User: A lone histidine juts from a loop at the binding site on my target, bacterial very short patch repair endonuclease.

The target sequence is: MVDKISKEARSRNMSLIQSKNTKPELLVRKYLFNRGLRFRLHDKRLPGKPDLIFPKYKTVVFVNGCFWHHHSCRYGTTPKTNTDFWLNKFQKNKDRDKQNYKDLTSSGWNVIVVWECELKIDTREIILKSLYENITTDR

The starting minibinder is: MSKKDKKRKLRERQIKVLVEAMMRALAMMVDNEKSIAQTLRRLKNDGGKMSKKERKKAIRKIYGDLGVIRNNENWIRALLRNLERVK

Structure prediction before any mutation:
């Protein structure tokens, strides 16, 4: 029973994973917009195409899906079928992420990464408050 | 489950998510520290044999790694502030 429920939850999360405008991404945008922040989306000239760009604060935000970026949480699972393929793909994604973050910081950007699992209903408010404070803190 | 128990469990989840986020930020910095050390060893061992262009590239790589470390520190500070506010 538990394994079946876990598999179904993981499958549903995979079917909801999109390249743009994901549900977690929309939650972040709405929260920050309602608190007076204005931002750009998807500037193709920036490494990694950050989900949100705040030129006023020289800050970018990535809202990462836990499966695709192989997060250490319970949603960053490794499929048991074709395991070598997935491990290799996850490593390529991690290496690309690291290089993108480094390229952005080299250009003077503050880079913040927020994870899908952190934005669950019970914990999203405290994470989003932390995000807002990081963005708006005088450096 | 009592109202007191529900409040305690919410507090526990909030603390866990904040601490885990800070632990991840620290873990990410390990990769950057390793990268800096490797580049510094290369400069120490081969810097005199490197072209000026090659040395500039190595130095820029270190600045990039330092920037990622600073970003993770900033994130930890924001998360700590909110950890202080958990009731």

How do they meet?

Advisor: The binder uses two helices. From the first, Arg24 reaches that histidine, the target's His71, while Val17 rests on the target's Glu118, Thr123 and Ile127. From the second, Trp75 lies against the target's Ile112, Ser130, Leu131 and Asn134. All structures and outcomes here come from computation, not experiment. Each trial is compared with the best design so far, called the reference.

User: Do L18W and A78Q compromise recognition of the target?

Advisor: Yes, predicted recognition is badly compromised. Binder Trp18 keeps leucine's contact with the target's Ile126 and adds a hydrogen bond to Ser130. Gln78 trades alanine's packing on target Ser130 and Asn134 for a hydrogen bond to Glu133, and binder Arg13 loses its salt bridge. The added bulk may unsettle the helices.

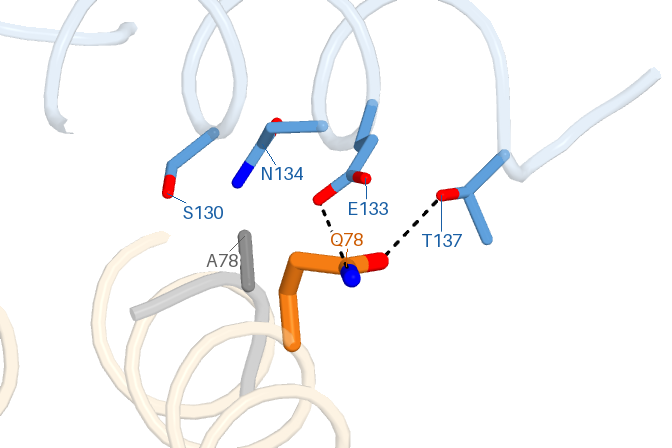
A78Q, with the old side chain gray, the new one orange, and target Ser130, Glu133 and Asn134 blue. Throughout, dashed lines are the polar contacts of just the one model drawn; only those that persist from model to model count as bonds in the text.

User: Say whether G67N with A78R raises binding.

Advisor: It doesn't; it lowers predicted binding. Binder Asn67 rests on target Thr105, which glycine only grazes, and Arg78 leaves target Ser130 to reach Glu133 and Thr137. However, binder Gly64 loses its backbone hydrogen bond to Thr105, suggesting that the larger residues displace the second helix.

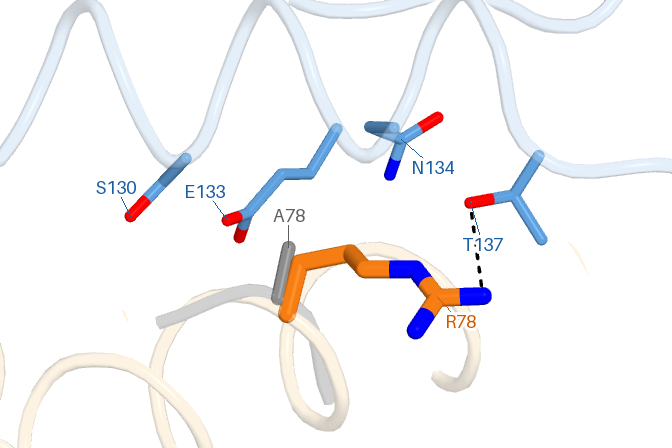
A78R beside target Ser130, Glu133, Asn134 and Thr137.

User: Evaluate the effect of V17Q and R70Q on affinity.

Advisor: Predicted affinity decreases. Binder Gln17 hydrogen-bonds to the backbone of target Cys117 but gives up valine's packing on Glu118. Gln70 loses arginine's faint contact with target Arg139. A polar amide may suit the partly nonpolar valine site poorly, though either replacement could be responsible.

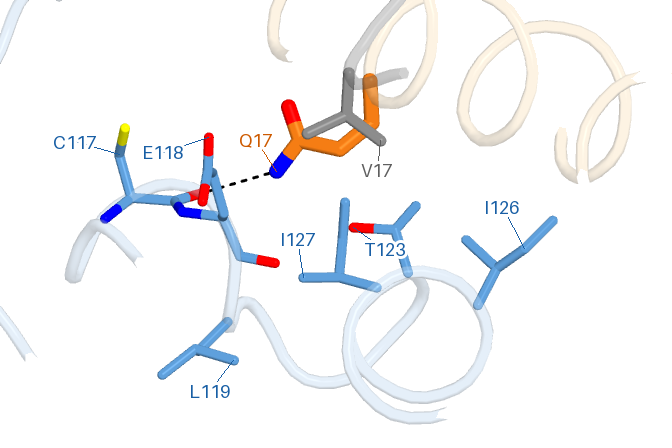
V17Q among target Cys117, Glu118, Thr123 and Ile127.

User: Is N71Y with W75S an upgrade?

Advisor: No, a large predicted downgrade. In the reference, binder Asn71 lies on the target's Asn110 and Val111, and Trp75 covers the hydrophobic Ile112 and Leu131. Serine is probably too small to replace that cover, but the variant cannot be placed reliably, so its contacts are unknown.

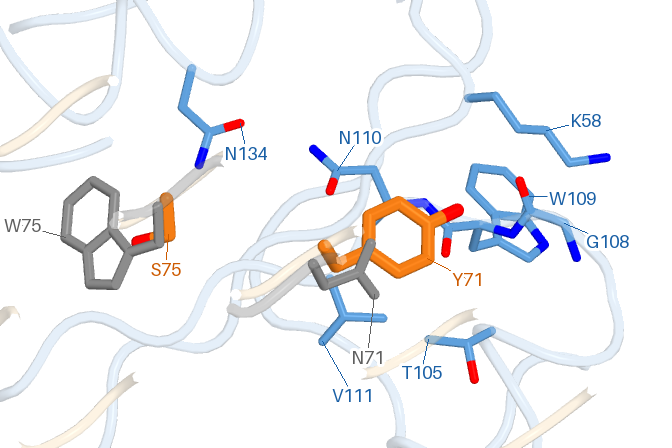
N71Y and W75S laid onto the reference pose, near target Asn110, Val111 and Asn134.

User: Does R13K compromise recognition?

Advisor: No, predicted recognition improves, and this variant becomes the reference. On the binder's first helix, Lys13 preserves arginine's salt bridge to target Asp122 and also packs against that residue. Lysine seems to offer the same charge with a closer fit.

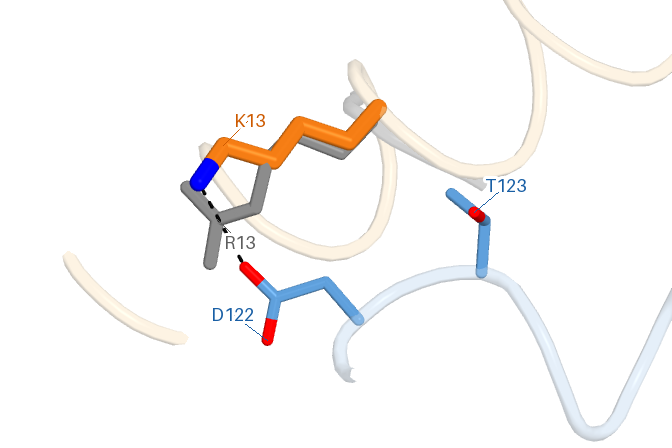
R13K beside target Asp122 and Thr123.

User: Say whether K61D with D65S raises binding.

Advisor: It does in the prediction, and both are carried forward. Binder Lys61 sits near the like-charged target Lys102, whereas Asp61 lightly brushes it and Gln99. Ser65 gives up aspartate's salt bridge to Lys102. Relief of repulsion plausibly outweighs that loss, although the trial doesn't separate the two replacements.

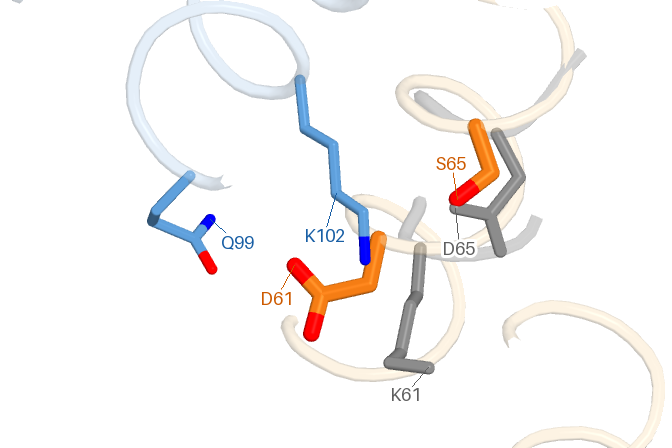
K61D and D65S facing target Gln99 and Lys102.

User: Evaluate the effect of R24K and N82A on affinity.

Advisor: There is no discernible effect on computed affinity, so the reference stands. Binder Lys24 stays against target His71 and bonds to Ser72, but lacks arginine's hydrogen bond to His71 and salt bridge to Glu118. Ala82 loses asparagine's hydrogen bonds to target Ser130 and Glu133. New contacts from binder Arg60 and Arg85 may compensate.

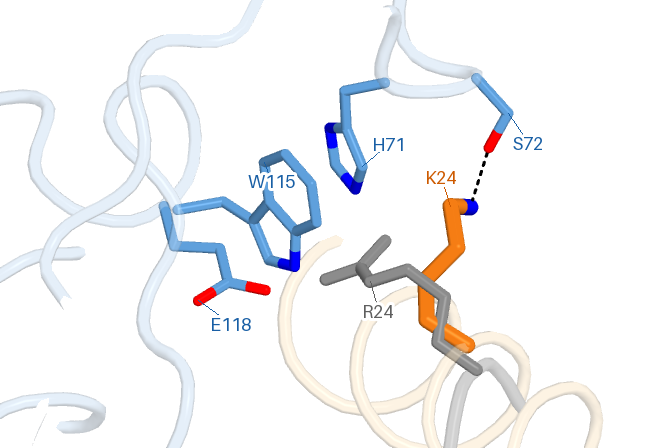
R24K near target His71, Ser72 and Glu118.

User: Is D31W with G64Y an upgrade?

Advisor: No, a steep downgrade is predicted. Binder Trp31 forfeits aspartate's salt bridge to target Lys98. Tyr64 leans on target Lys102 and Thr105 but lacks glycine's backbone hydrogen bond to Thr105. Both the lost charge and a ring placed where the helix runs close to the target could contribute.

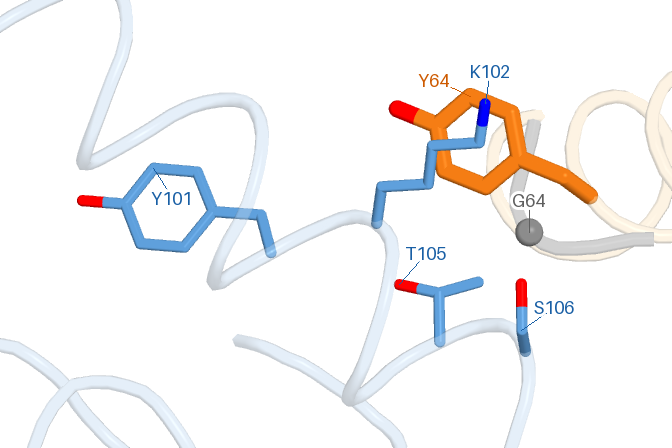
G64Y against target Tyr101, Lys102, Thr105 and Ser106.

User: Do R24Y and W75N compromise recognition?

Advisor: Yes, modelled recognition is compromised. Binder Tyr24 abandons the target's His71 and Glu118 for Val113 and Trp115. Asn75 offers a hydrogen bond to target Asn134 in place of tryptophan's broad packing. Uncovering that hydrophobic patch is a likely cost.

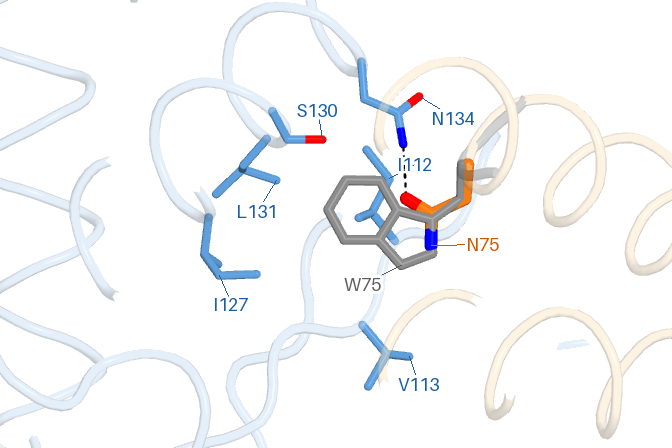
W75N near target Ile112, Ser130, Leu131 and Asn134.

User: Say whether Q14Y with V17W raises binding.

Advisor: It doesn't; predicted binding falls sharply. Binder Tyr14 keeps glutamine's contact with target Ile126 and adds Asp122 and Thr123. Trp17 reaches target Cys117 but loses valine's hold on Glu118 and Ile127. The ring may be too large for the space valine fills.

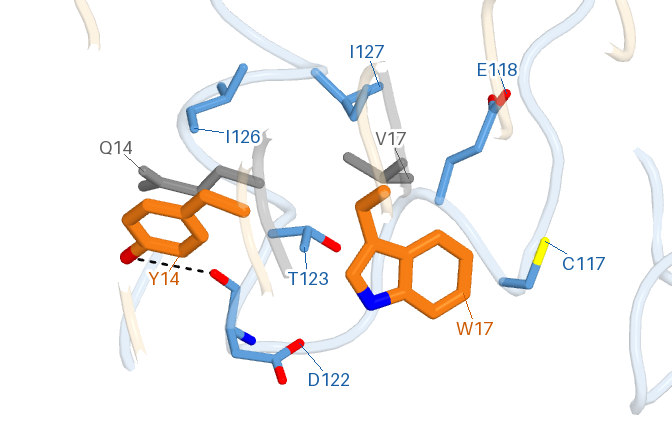
V17W and Q14Y near target Cys117, Asp122, Thr123 and Ile126.

User: Evaluate the effect of R60K on affinity.

Advisor: No discernible effect is predicted, and arginine stays. At this position on the binder's second helix, either side chain only skims target Ser106, so there seems little to gain or lose.

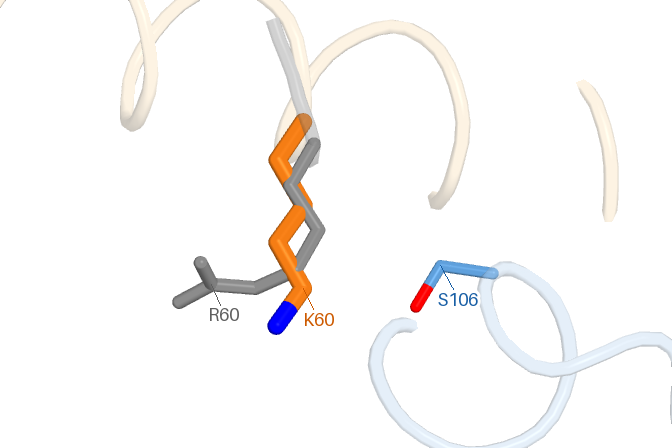
R60K beside target Ser106.

User: Is R24H with G64D an upgrade?

Advisor: No, a predicted downgrade. Binder His24 settles on target Trp115, away from arginine's partners His71 and Glu118. Asp64 contacts target Lys102 and bonds to Ser106, but glycine's backbone bond to Thr105 disappears, as it does with tyrosine. A side chain here may obstruct that close approach.

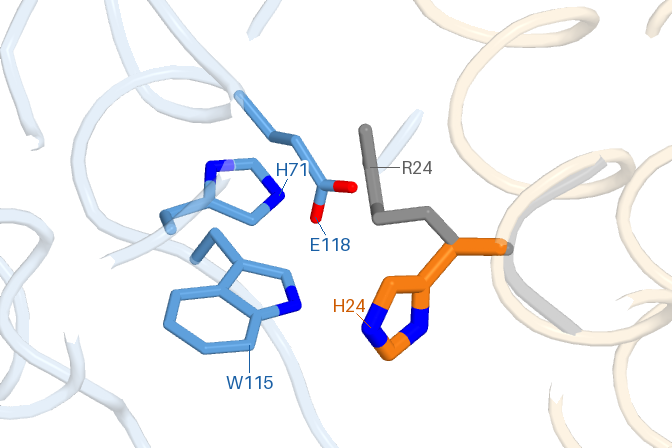
R24H near target His71, Trp115 and Glu118.

User: Do L26A and N71S compromise recognition?

Advisor: No, computed recognition improves, and both enter the reference. Binder Asn71 bonds to the backbone of target Trp109; Ser71 instead hydrogen-bonds to Asn110 and the backbone of Val111, and nestles against Val111. Binder Asn74 and Leu79 also gain contacts. The short hydroxyl side chain appears to suit this strand. Binder position 26 has no lasting target contact either way, though an indirect contribution remains possible.

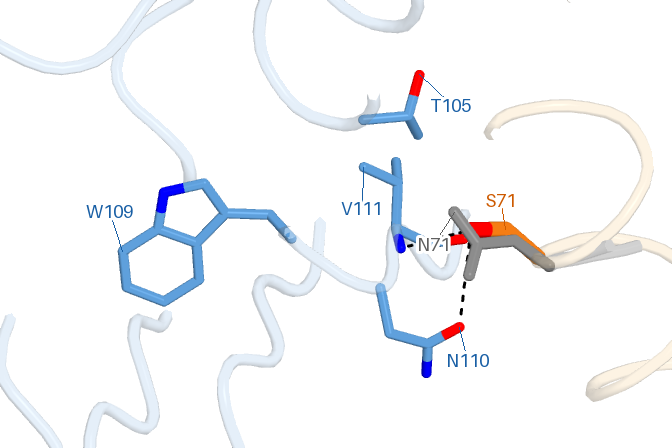
N71S beside target Trp109, Asn110 and Val111.

User: Say whether A21Y with W75Y raises binding.

Advisor: It doesn't; it greatly lowers predicted binding. Where binder Ala21 hardly meets target Glu118, Tyr21 hydrogen-bonds to it and reaches Ile127. Tyr75 retains the target's Ile112 and Asn134 but loses Ser130 and Leu131. The smaller ring may cover too little, or Tyr21 may crowd the interface.

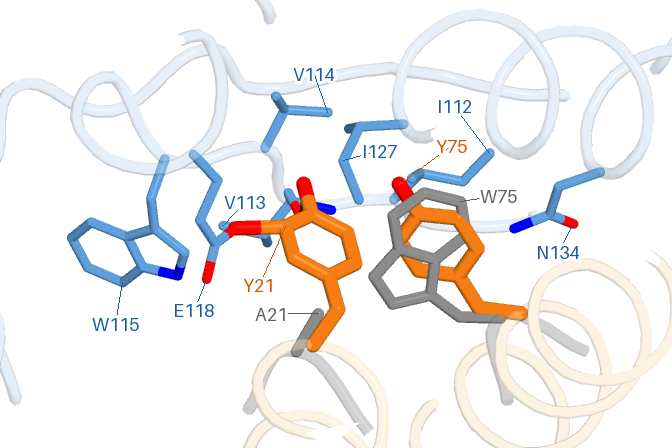
W75Y and A21Y near target Ile112, Glu118, Ile127 and Asn134.

User: Evaluate the effect of R24H and S65A on affinity.

Advisor: Expected affinity is about the same, and neither is kept. Binder His24 holds on to target His71 this time, without arginine's bridge to Glu118. Ala65 drops serine's hydrogen bond to target Lys102, and the salt bridge that binder Asp61 makes to Lys102 in the current reference also goes. The contacts don't explain this tolerance, but it hints that G64D is the costlier partner in the earlier R24H pairing.

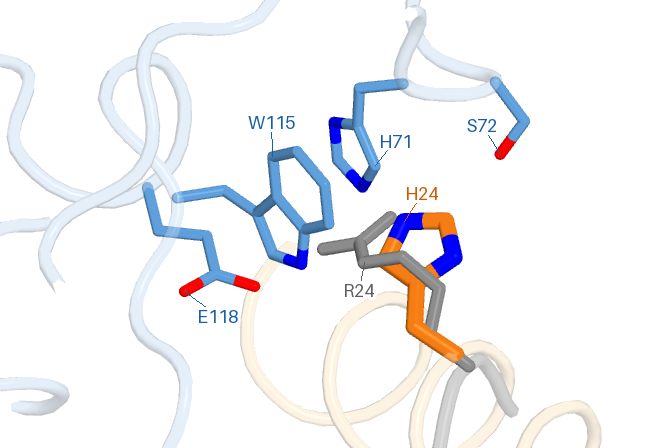
R24H among target His71, Ser72, Trp115 and Glu118.

User: Is R24T with M28I an upgrade?

Advisor: No, more of a predicted sidegrade, so the reference holds. Binder Thr24 loses arginine's contacts with target His71 and Glu118, and Ile28 loses methionine's with Tyr101. Neither finds a stable new partner, which suggests those contacts contribute little.

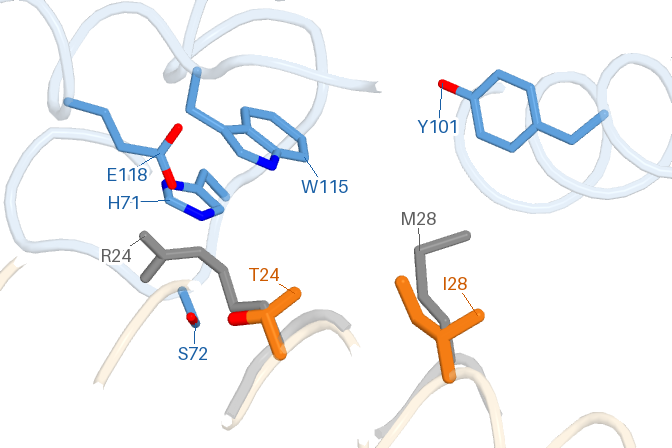
R24T and M28I near target His71, Tyr101 and Glu118.

User: Do V17L and A78L compromise recognition?

Advisor: Yes, predicted recognition suffers severely. Binder Leu17 touches the same target residues as valine, while Leu78 shifts from target Ser130 to Glu133, keeping Asn134. Binder Leu10 and Lys13 stop packing against target Asp122, and Asn74 loses its bond to Asn110. Extra volume at either position may push neighbors out of place.

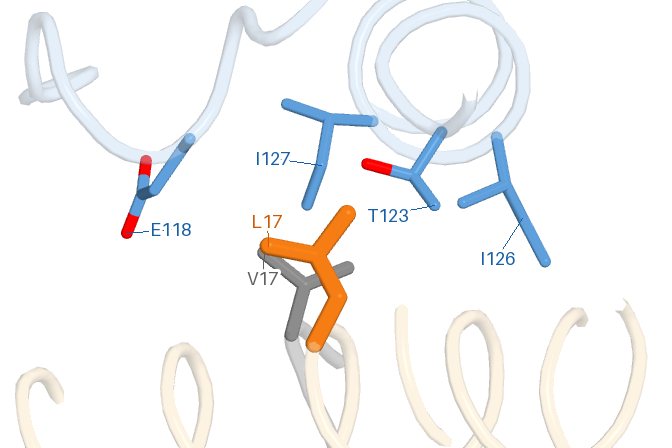
V17L against target Glu118, Thr123, Ile126 and Ile127.

User: Which design comes out best overall?

Advisor: The one carrying R13K, L26A, K61D, D65S and N71S, which is predicted to bind far better than the start.

Its sequence is: MSKKDKKRKLREKQIKVLVEAMMRAAAMMVDNEKSIAQTLRRLKNDGGKMSKKERKKAIRDIYGSLGVIRSNENWIRALLRNLERVK

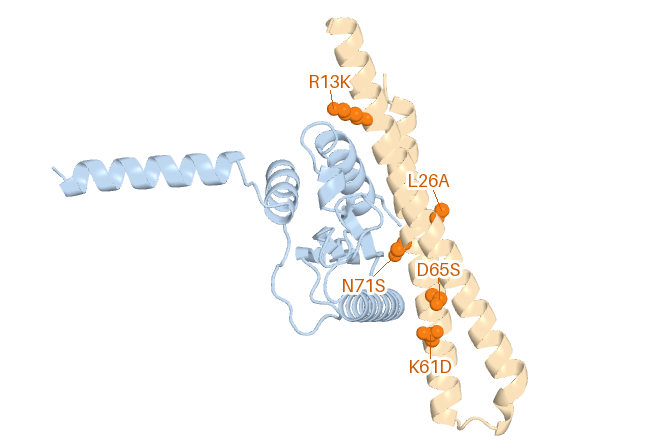
The final complex, with the target pale blue, the binder pale orange, and side chains that differ from the start as orange spheres.

User: What does this target want from a binder?

Advisor: The predictions favor tryptophan at binder position 75, covering the target's Ile112 and Leu131, with compact residues where the helices come close: Val17, Gly64 and Ala78. Every trial that shrinks the tryptophan or enlarges one of those three fares worse, although each includes a second replacement.

Among polar contacts, they favor binder Lys13 against target Asp122, the only gain traced to a single replacement. Paired trials support Ser71 along the target's Asn110 and Val111, and Asp61 with Ser65 facing target Lys102. Binder position 24 accepts several side chains despite arginine's prominent contacts, and position 60 takes either arginine or lysine.

The predictions argue against placing positive charge beside target Lys102, exposing the hydrophobic patch, or adding bulk at close-fitting positions, even when that bulk brings a new hydrogen bond.